# Minibinder variants against a Paenibacillus LytTR regulator

A phenylalanine closes the target chain, just beyond a helical stretch that mixes leucine and isoleucine with lysine and arginine. The target is a LytTR family transcriptional regulator from Paenibacillus, possibly a single domain of it.

Target sequence: MMMTVLKLCADGSTELACISLLDVDYMEIEGRKIVYHVDQAKYRHISTLSELEEHLAAQGFDMLDKTNLVNLNRVASFDDTQGKVYFQDPVTSSSKYATVALIKQKLIRREMLHSAAAHIREILKRIKLNELKQRIMEF

Starting binder, a 74-residue helical protein: SEEAKREALEAADRLQASMNSVIDRLAQAIDALGDQYSAKEQKQMLADGIQRYLDTGVVDRQSEQILEDLRAAQ

Structure prediction before any mutation:
């Protein structure tokens, strides 16, 4: 029974960790949060999106609005008019979305532009390899 | 001949480097325009700029086929 938690490090920092509930010596409430004791180590339950963002930002997650944490690697389209990102393309009336605050919309436009540029570069790379193979066969 | 094959590979490498440079410069220019354009408009501007470069750039006949395939993929 594995669970993702925050390790409370000796230097006052926290880091993301995965623990087995079967290894927990005991639990307690500290403030408003559950704390897990495993041998000499102490772990805290993750209870806010901000805690997750701190540790997942390097993995491509970002808070696009006050109430969400979005994996930008999974975004497929952005509707500038409604301020929504979608995880599907094409978008339908039942497609799930996350809202984007105005101050984040430039970031999302940039991410979509970079994604389009990266896609075109990858297509060009694949076409180049096929063309080279054909040219070698013809010579 | 092995010389002709090597020359073809080098030409393809130069073409890819040139296209990557154009793509990056276009993306940077579009991004610098800021909030004037939606994400959809920016994507279209990138595609249009690449198309204009393809139409006006100096490429050999075999390179034209690669570029035609790129246009079709959009």
């Amino acid at each position: 029974m594995m669970m993702t938690v925050l390790k409370l490090c000796a230097d006052g920092s926290t880091e993301l960790a995965c623990i087995s509930l079967l290894d927990v010596d005991y639990m307690e409430i500290e403030g408003r949060k559950i704390v897990y004791h495993v041998d000499q180590a102490k772990y805290r339950h993750i209870s806010t999106l901000s805690e997750l963002e701190e540790h997942l930002a390097a993995q491509g997650f970002d808070m696009l609005d006050k109430t969400n944490l979005v994996n930008l690697n999974r975004v497929a389209s952005f509707d500038d008019t409604q301020g929504k990102v979608y995880f599907q393309d094409p978008v339908t009336s039942s497609s799930k979305y996350a809202t984007v605050a105005l101050i984040k919309q430039k970031l999302i436009r940039r991410e979509m532009l970079h994604s389009a540029a990266a896609h075109i570069r990858e297509i060009l790379k694949r076409i180049k390899l096929n063309e080279l193979k054909q040219r070698i066969m013809e010579f | 001949s092995e010389e002709a094959k090597r020359e073809a590979l080098e030409a393809a490498d130069r073409l890819q480097a040139s296209m990557n440079s154009v793509i990056d410069r276009l993306a940077q220019a579009i991004d610098a325009l800021g909030d004037q354009y939606s994400a959809k408009e920016q994507k279209q501007m990138l595609a249009d700029g690449i198309q204009r470069y393809l139409d006006t750039g100096v490429v050999d006949r075999q390179s034209e086929q690669i570029l035609e395939d790129l246009r079709a993929a959009q």

Every structure and binding outcome here is a computational prediction, and none comes from an assay. Replacements are always in the binder, and residues numbered above 74 belong to the target. Each design is made from, and compared with, the best design so far.

1. I23K/I30T is computed to be unfavorable. Two hydrophobic side chains on binder helix 1 become charged or polar. Neither this design nor the start docks reliably, so contacts cannot explain the difference.

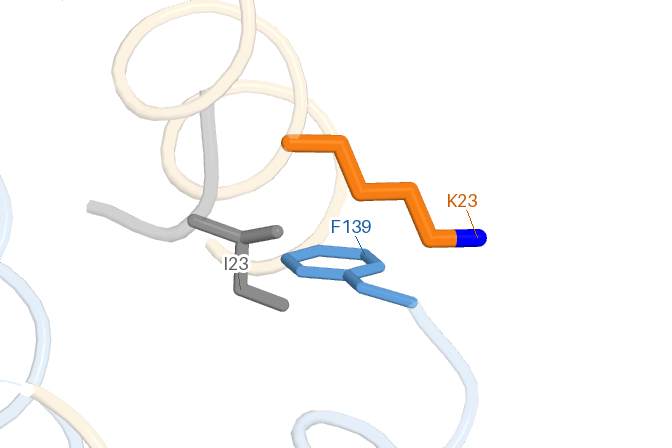
I23K near target Phe139 in superposed models, with the old side chain gray, the new one orange and the target blue. Here and below, any dashes link polar atoms that lie close in one sampled model; the text counts only contacts that most of the models share.

2. Y37S/Q62D also comes out unfavorable in the computation. It removes a ring from a binder loop and adds an acid to helix 3, and the binder's placement remains uncertain.

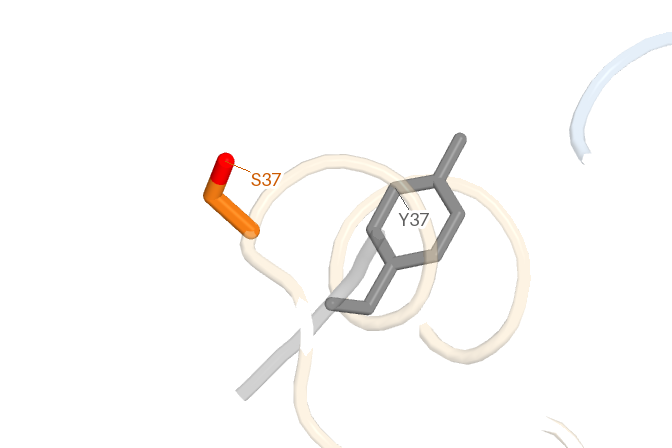
Y37S in superposed models, with no target residue close enough to draw.

3. For A4L/A39L, the computed effect is unfavorable. Extra hydrophobic bulk on helices 1 and 2 yields no dependable complex to interpret.

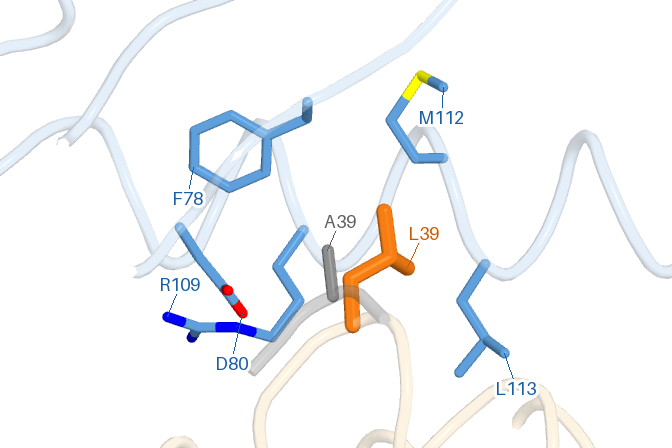
A39L with target Phe78, Asp80, Arg109, Met112 and Leu113.

4. D13E/D35L/K40L is computed to be unfavorable. An acid on helix 1 lengthens, and charges in the loop and helix 2 give way to leucine. Docking is still unresolved, and the start remains the best design so far.

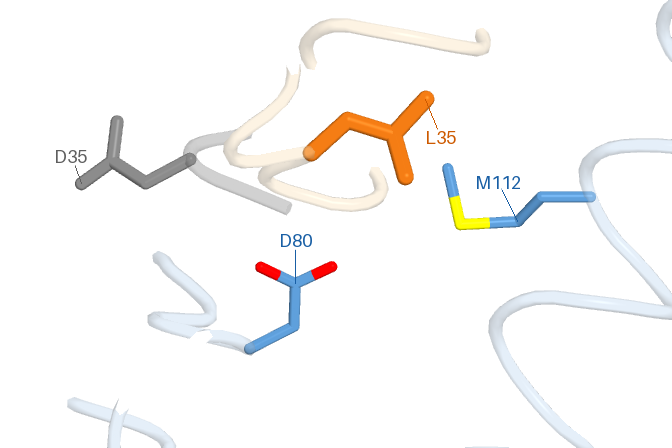
D35L with target Asp80 and Met112 in superposed models.

5. N20Y/I66L is computed to be strongly favorable and becomes the best design so far. The binder now takes a defined position, with Tyr20 on helix 1 against target Arg121 and Leu66 on helix 3 against target Ile136. An aromatic ring can lie along an arginine, and leucine generally suits a helix better than isoleucine does. Either could contribute, and both are carried forward.

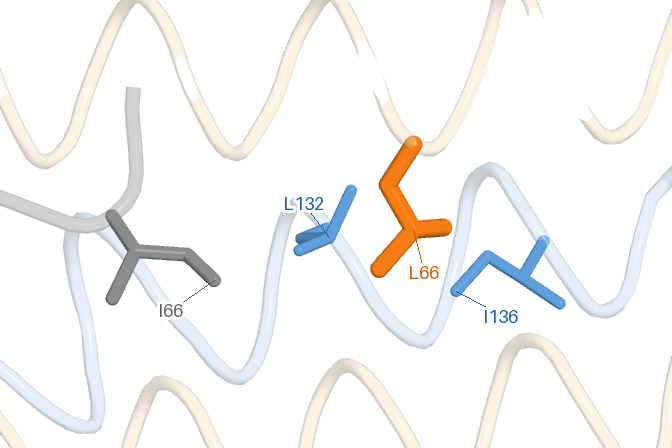
I66L with target Leu132 and Ile136 in superposed models.

6. With K5V/D31Q/A39T, the prediction turns strongly unfavorable and the defined placement disappears. Beforehand, binder Lys5 lies against target Phe139 and hydrogen-bonds to its backbone, while Asp31 forms a salt bridge with target Arg110. Ala39 touches target Phe78 and bonds through its own backbone to Asp80. Valine has no side-chain donor and glutamine no charge, so lost polar anchors are a plausible cause.

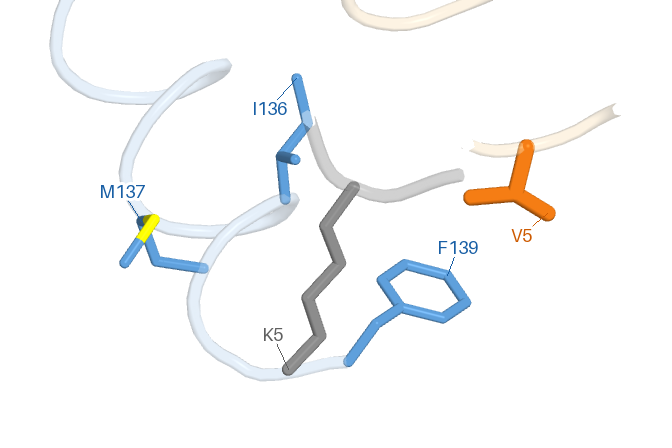
K5V with target Ile136, Met137 and Phe139 in superposed models.

7. L54F/S63L is computed to be unfavorable. The larger side chains keep their target partners, Leu124 for position 54 on helix 2 and Leu132 for position 63 on helix 3. Elsewhere, binder Leu15 and Met19 leave target Leu129, and Ile23 leaves target Ile120. The added bulk may shift how helix 1 sits.

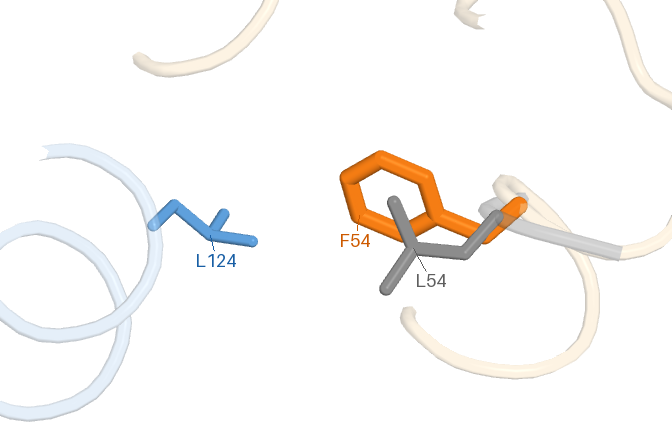
L54F with target Leu124.

8. A12V/Y37H gives a strongly unfavorable computed result, with no reliable docking. Ala12 on helix 1 had nestled against target Leu132 and Lys133, whereas loop residue Tyr37 only grazed target Arg109. Crowding by the branched valine is a reasonable guess, though the histidine may also matter.

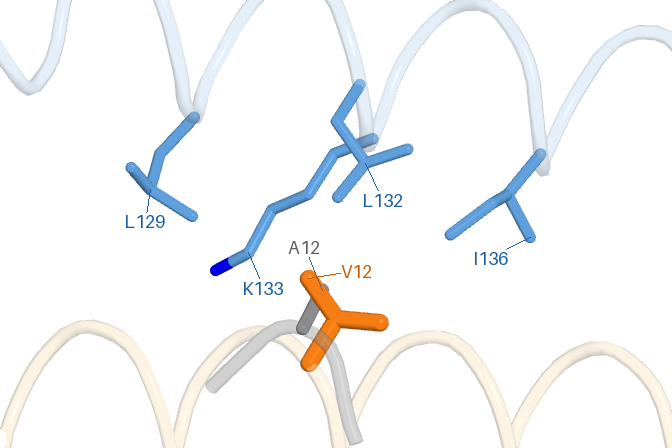
A12V with target Leu129, Leu132, Lys133 and Ile136 in superposed models.

9. Y20N/I23V/K43Q is computed to be favorable, and this becomes the best design so far, with Leu66 retained. The restored Asn20 still meets target Arg121, so that contact needs no ring. The smaller Val23 keeps isoleucine's target partners, Ala117, Ile120 and Arg121. On helix 2, Lys43 had skimmed target Asp89 and Ala116, and Gln43 skims Met112 and Ala116.

Binder Gln42 now reaches target Leu113 and Val59 reaches target Lys128, while Leu15 and Met19 lose target Leu129. Less bulk at 23, or less positive charge beside a basic helix, may improve the fit, but their effects cannot be separated.

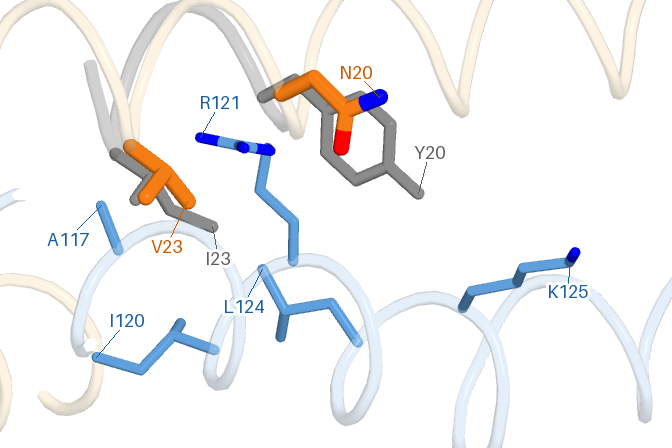
I23V and Y20N with target Ala117, Ile120, Arg121, Leu124 and Lys125.

10. On helix 3, V59L/L66Y/L67F is computed to be unfavorable. Leu59 stays on target Lys128, and Phe67 adds Phe139 to its target partners Leu132, Arg135 and Ile136. However, position 66 moves from target Ile136 to Leu132, and binder Leu70 also loses Ile136. Gln42 and Ser63 lose target Leu113 and Leu132, respectively. The rings may disrupt a fit that suits leucine.

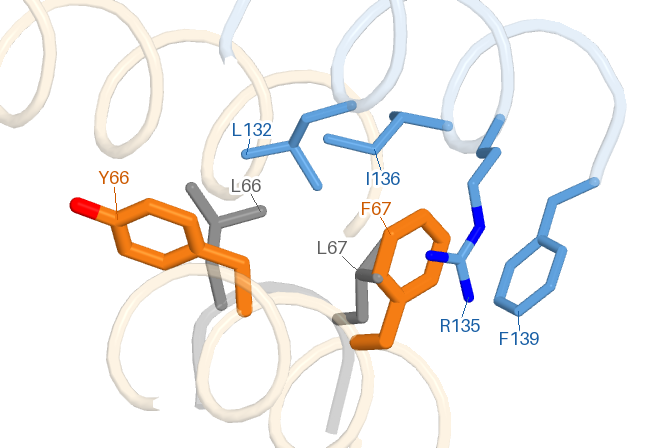
L67F and L66Y with target Leu132, Arg135, Ile136 and Phe139.

11. For A12Y/D35E/Q43F, the computation is strongly unfavorable and gives no trustworthy complex. Tyrosine needs far more room than Ala12 occupied beside target Leu132 and Lys133, which fits the crowding proposed for valine. The design also lengthens Asp35, the loop's salt-bridge partner for target Arg109, and puts a ring at the marginal position 43, so the cause may be shared.

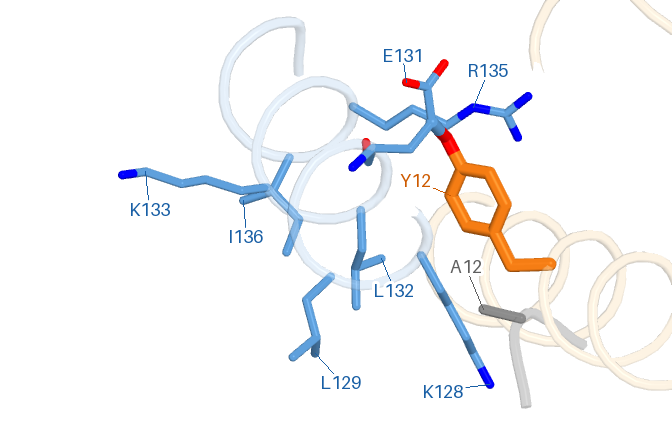
A12Y with surrounding target residues including Leu129, Leu132, Lys133 and Ile136.

12. D24N/V59I/S63V is computed to be roughly neutral and is not carried forward. On helix 1, the salt bridge from Asp24 to target Arg121 becomes a hydrogen bond. Ile59 and Val63 keep target Lys128 and Leu132. Binder Lys5 gains a hydrogen bond to the backbone of target Met137, Leu15 and Met19 regain target Leu129, and Ala12 loses target Leu132. These modest replacements may each be tolerated, or their effects may cancel.

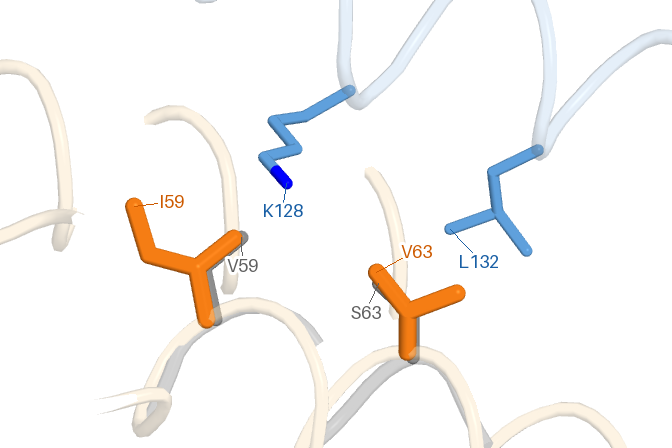
S63V and V59I with target Lys128 and Leu132.

13. Shortening two helix 1 side chains with M19V/I30V is computed to be strongly unfavorable. Val19 still touches target Leu124 and Lys128, and Val30 still touches target Leu113, so local contacts do not explain the drop. Farther away, binder Lys5 loses its hold on target Phe139, and Leu9 leaves target Lys133. The longer side chains may help seat the whole helix.

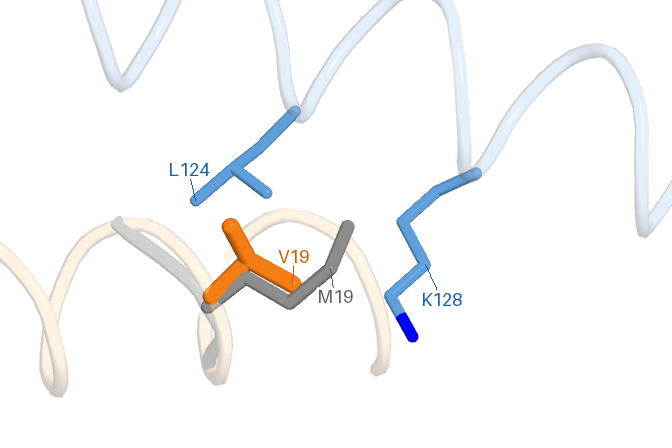
M19V with target Leu124 and Lys128.

14. V59Y/R71V has a strongly unfavorable computed effect. Tyr59 finds no stable partner where valine had rested on target Lys128, while Val71 keeps arginine's contact with target Phe139. Binder Lys5 loses its hydrogen bond to Phe139, and Leu9 and Ala12 part from target Lys133. As in design 13, the beginning of helix 1 appears to loosen.

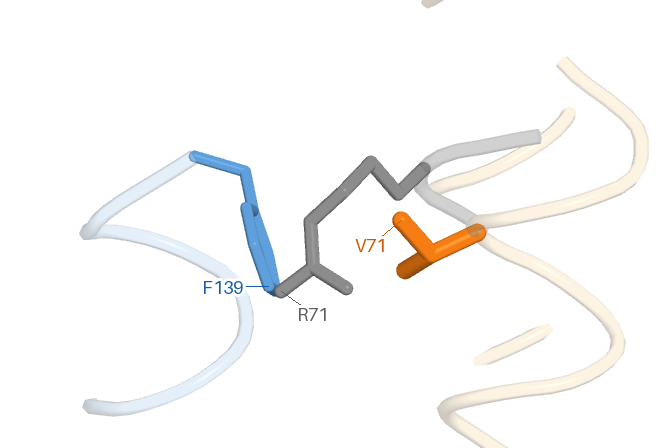
R71V with target Phe139.

15. K5L/D13Q/D24I is computed to be strongly unfavorable, leaving the binder without a dependable position. It removes the amine that bonded to the backbone of target Phe139, along with the acids paired with target Lys133 and Arg121. Design 12 gives up the Asp24 charge at no net cost, so the trouble may lie in losing hydrogen bonding there or in the other replacements.

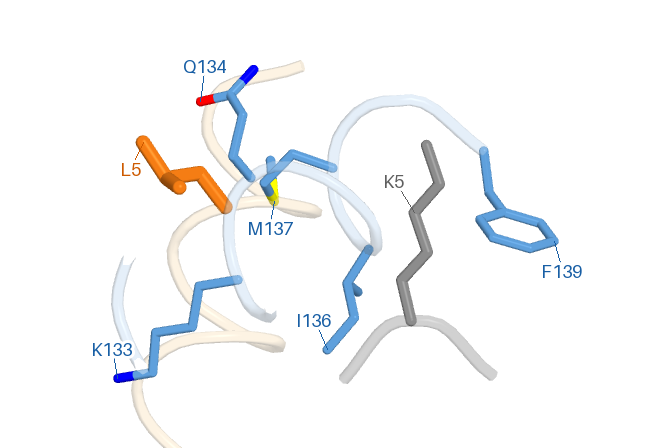
K5L with target residues including Lys133, Ile136, Met137 and Phe139 in superposed models.

16. The prediction for Q16M/I30W/Q43L is strongly unfavorable, with docking unresolved. Binder Gln16 had rested on target Leu129 and Ile30 on target Leu113, while Gln43 made only light contact. Tryptophan may be too large at 30, but the design does not isolate it.

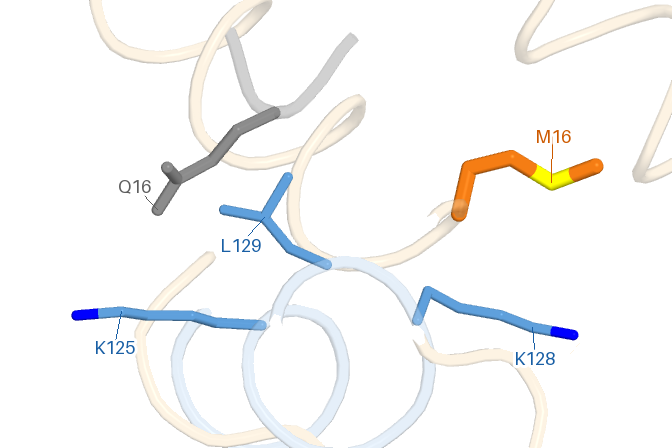
Q16M with target Lys125, Lys128 and Leu129 in superposed models.

17. A8L/Q16G/I50L is computed to be strongly unfavorable, and no reliable complex forms. Leucine could crowd target Ile136 where Ala8 fitted. Glycine removes the side chain that met target Leu129 and tends to weaken helices. On helix 2, Leu50 reshapes the surface that met target Ile120 and Leu124. Any of these could be responsible.

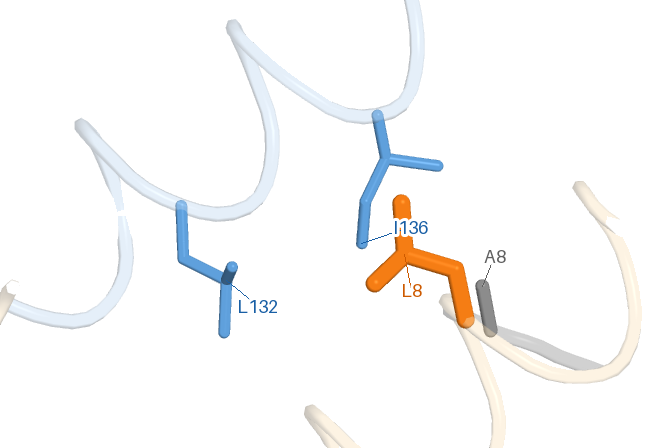
A8L with target Leu132 and Ile136 in superposed models.

18. With L9D/D31K/D35E, the computed outcome is strongly unfavorable and the placement uncertain. Asp9 puts a charge where leucine lay against target Lys133 and Ile136. Lys31 would probably repel target Arg110, the former salt-bridge partner. Glu35 keeps the charge that paired with target Arg109, but as in design 11, its own effect is unknown.

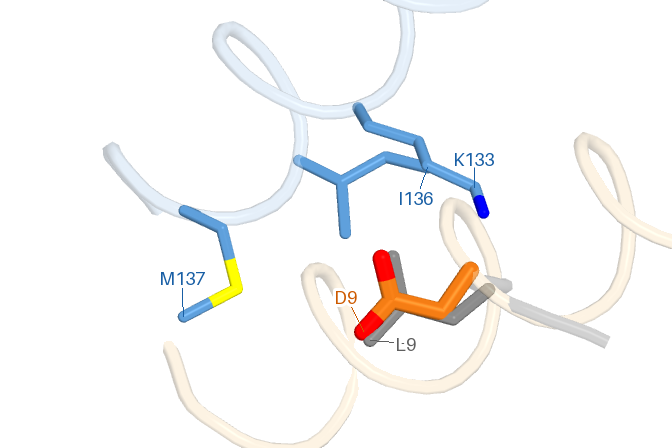
L9D with target Lys133, Ile136 and Met137 in superposed models.

Design 9 is the best overall. It differs from the start by I23V/K43Q/I66L, is computed to be far more favorable, and has a confidently predicted interface.

Final sequence: SEEAKREALEAADRLQASMNSVVDRLAQAIDALGDQYSAKEQQQMLADGIQRYLDTGVVDRQSEQLLEDLRAAQ

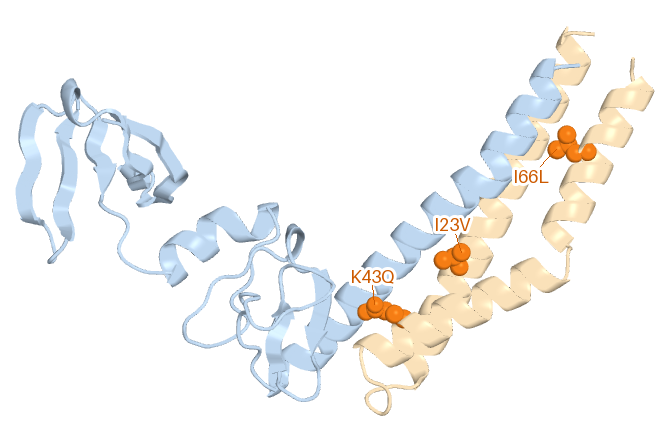
The final complex, with the target pale blue, the binder pale orange and side chains that differ from the start as orange spheres.

The predictions favor a binder that covers the target's hydrophobic stripe, from Leu113 to Ile136, with closely fitting nonpolar side chains. Binder Met19, Val23, Ile30, Leu46, Ile50 and Leu54 cover the stretch from target Leu113 to Leu124. Leu9, Leu66, Leu67 and Leu70 gather around target Ile136, where positions 8 and 12 appear to need something as small as alanine. Neutral polar residues serve at 16, 20, 42 and 43.

Along the edges, the favored model answers basic target residues with acids: binder Asp13 pairs with Lys133, Asp24 with Arg121, Asp31 with Arg110, Asp35 with Arg109, Asp60 with Lys128 and Glu64 with Arg135. Binder Lys5 hydrogen-bonds to the terminal Phe139, and at the opposite end Ala39 sits against target Phe78 and Asp80.

Because every design combines replacements, the cautions are inferences. The predictions disfavor designs that enlarge positions 8 or 12, shorten 19 and 30 together, add aromatic rings at 30, 54, 59, 66 or 67, or remove several polar anchors at once. They also argue against putting an acid at 9 together with a positive charge at 31.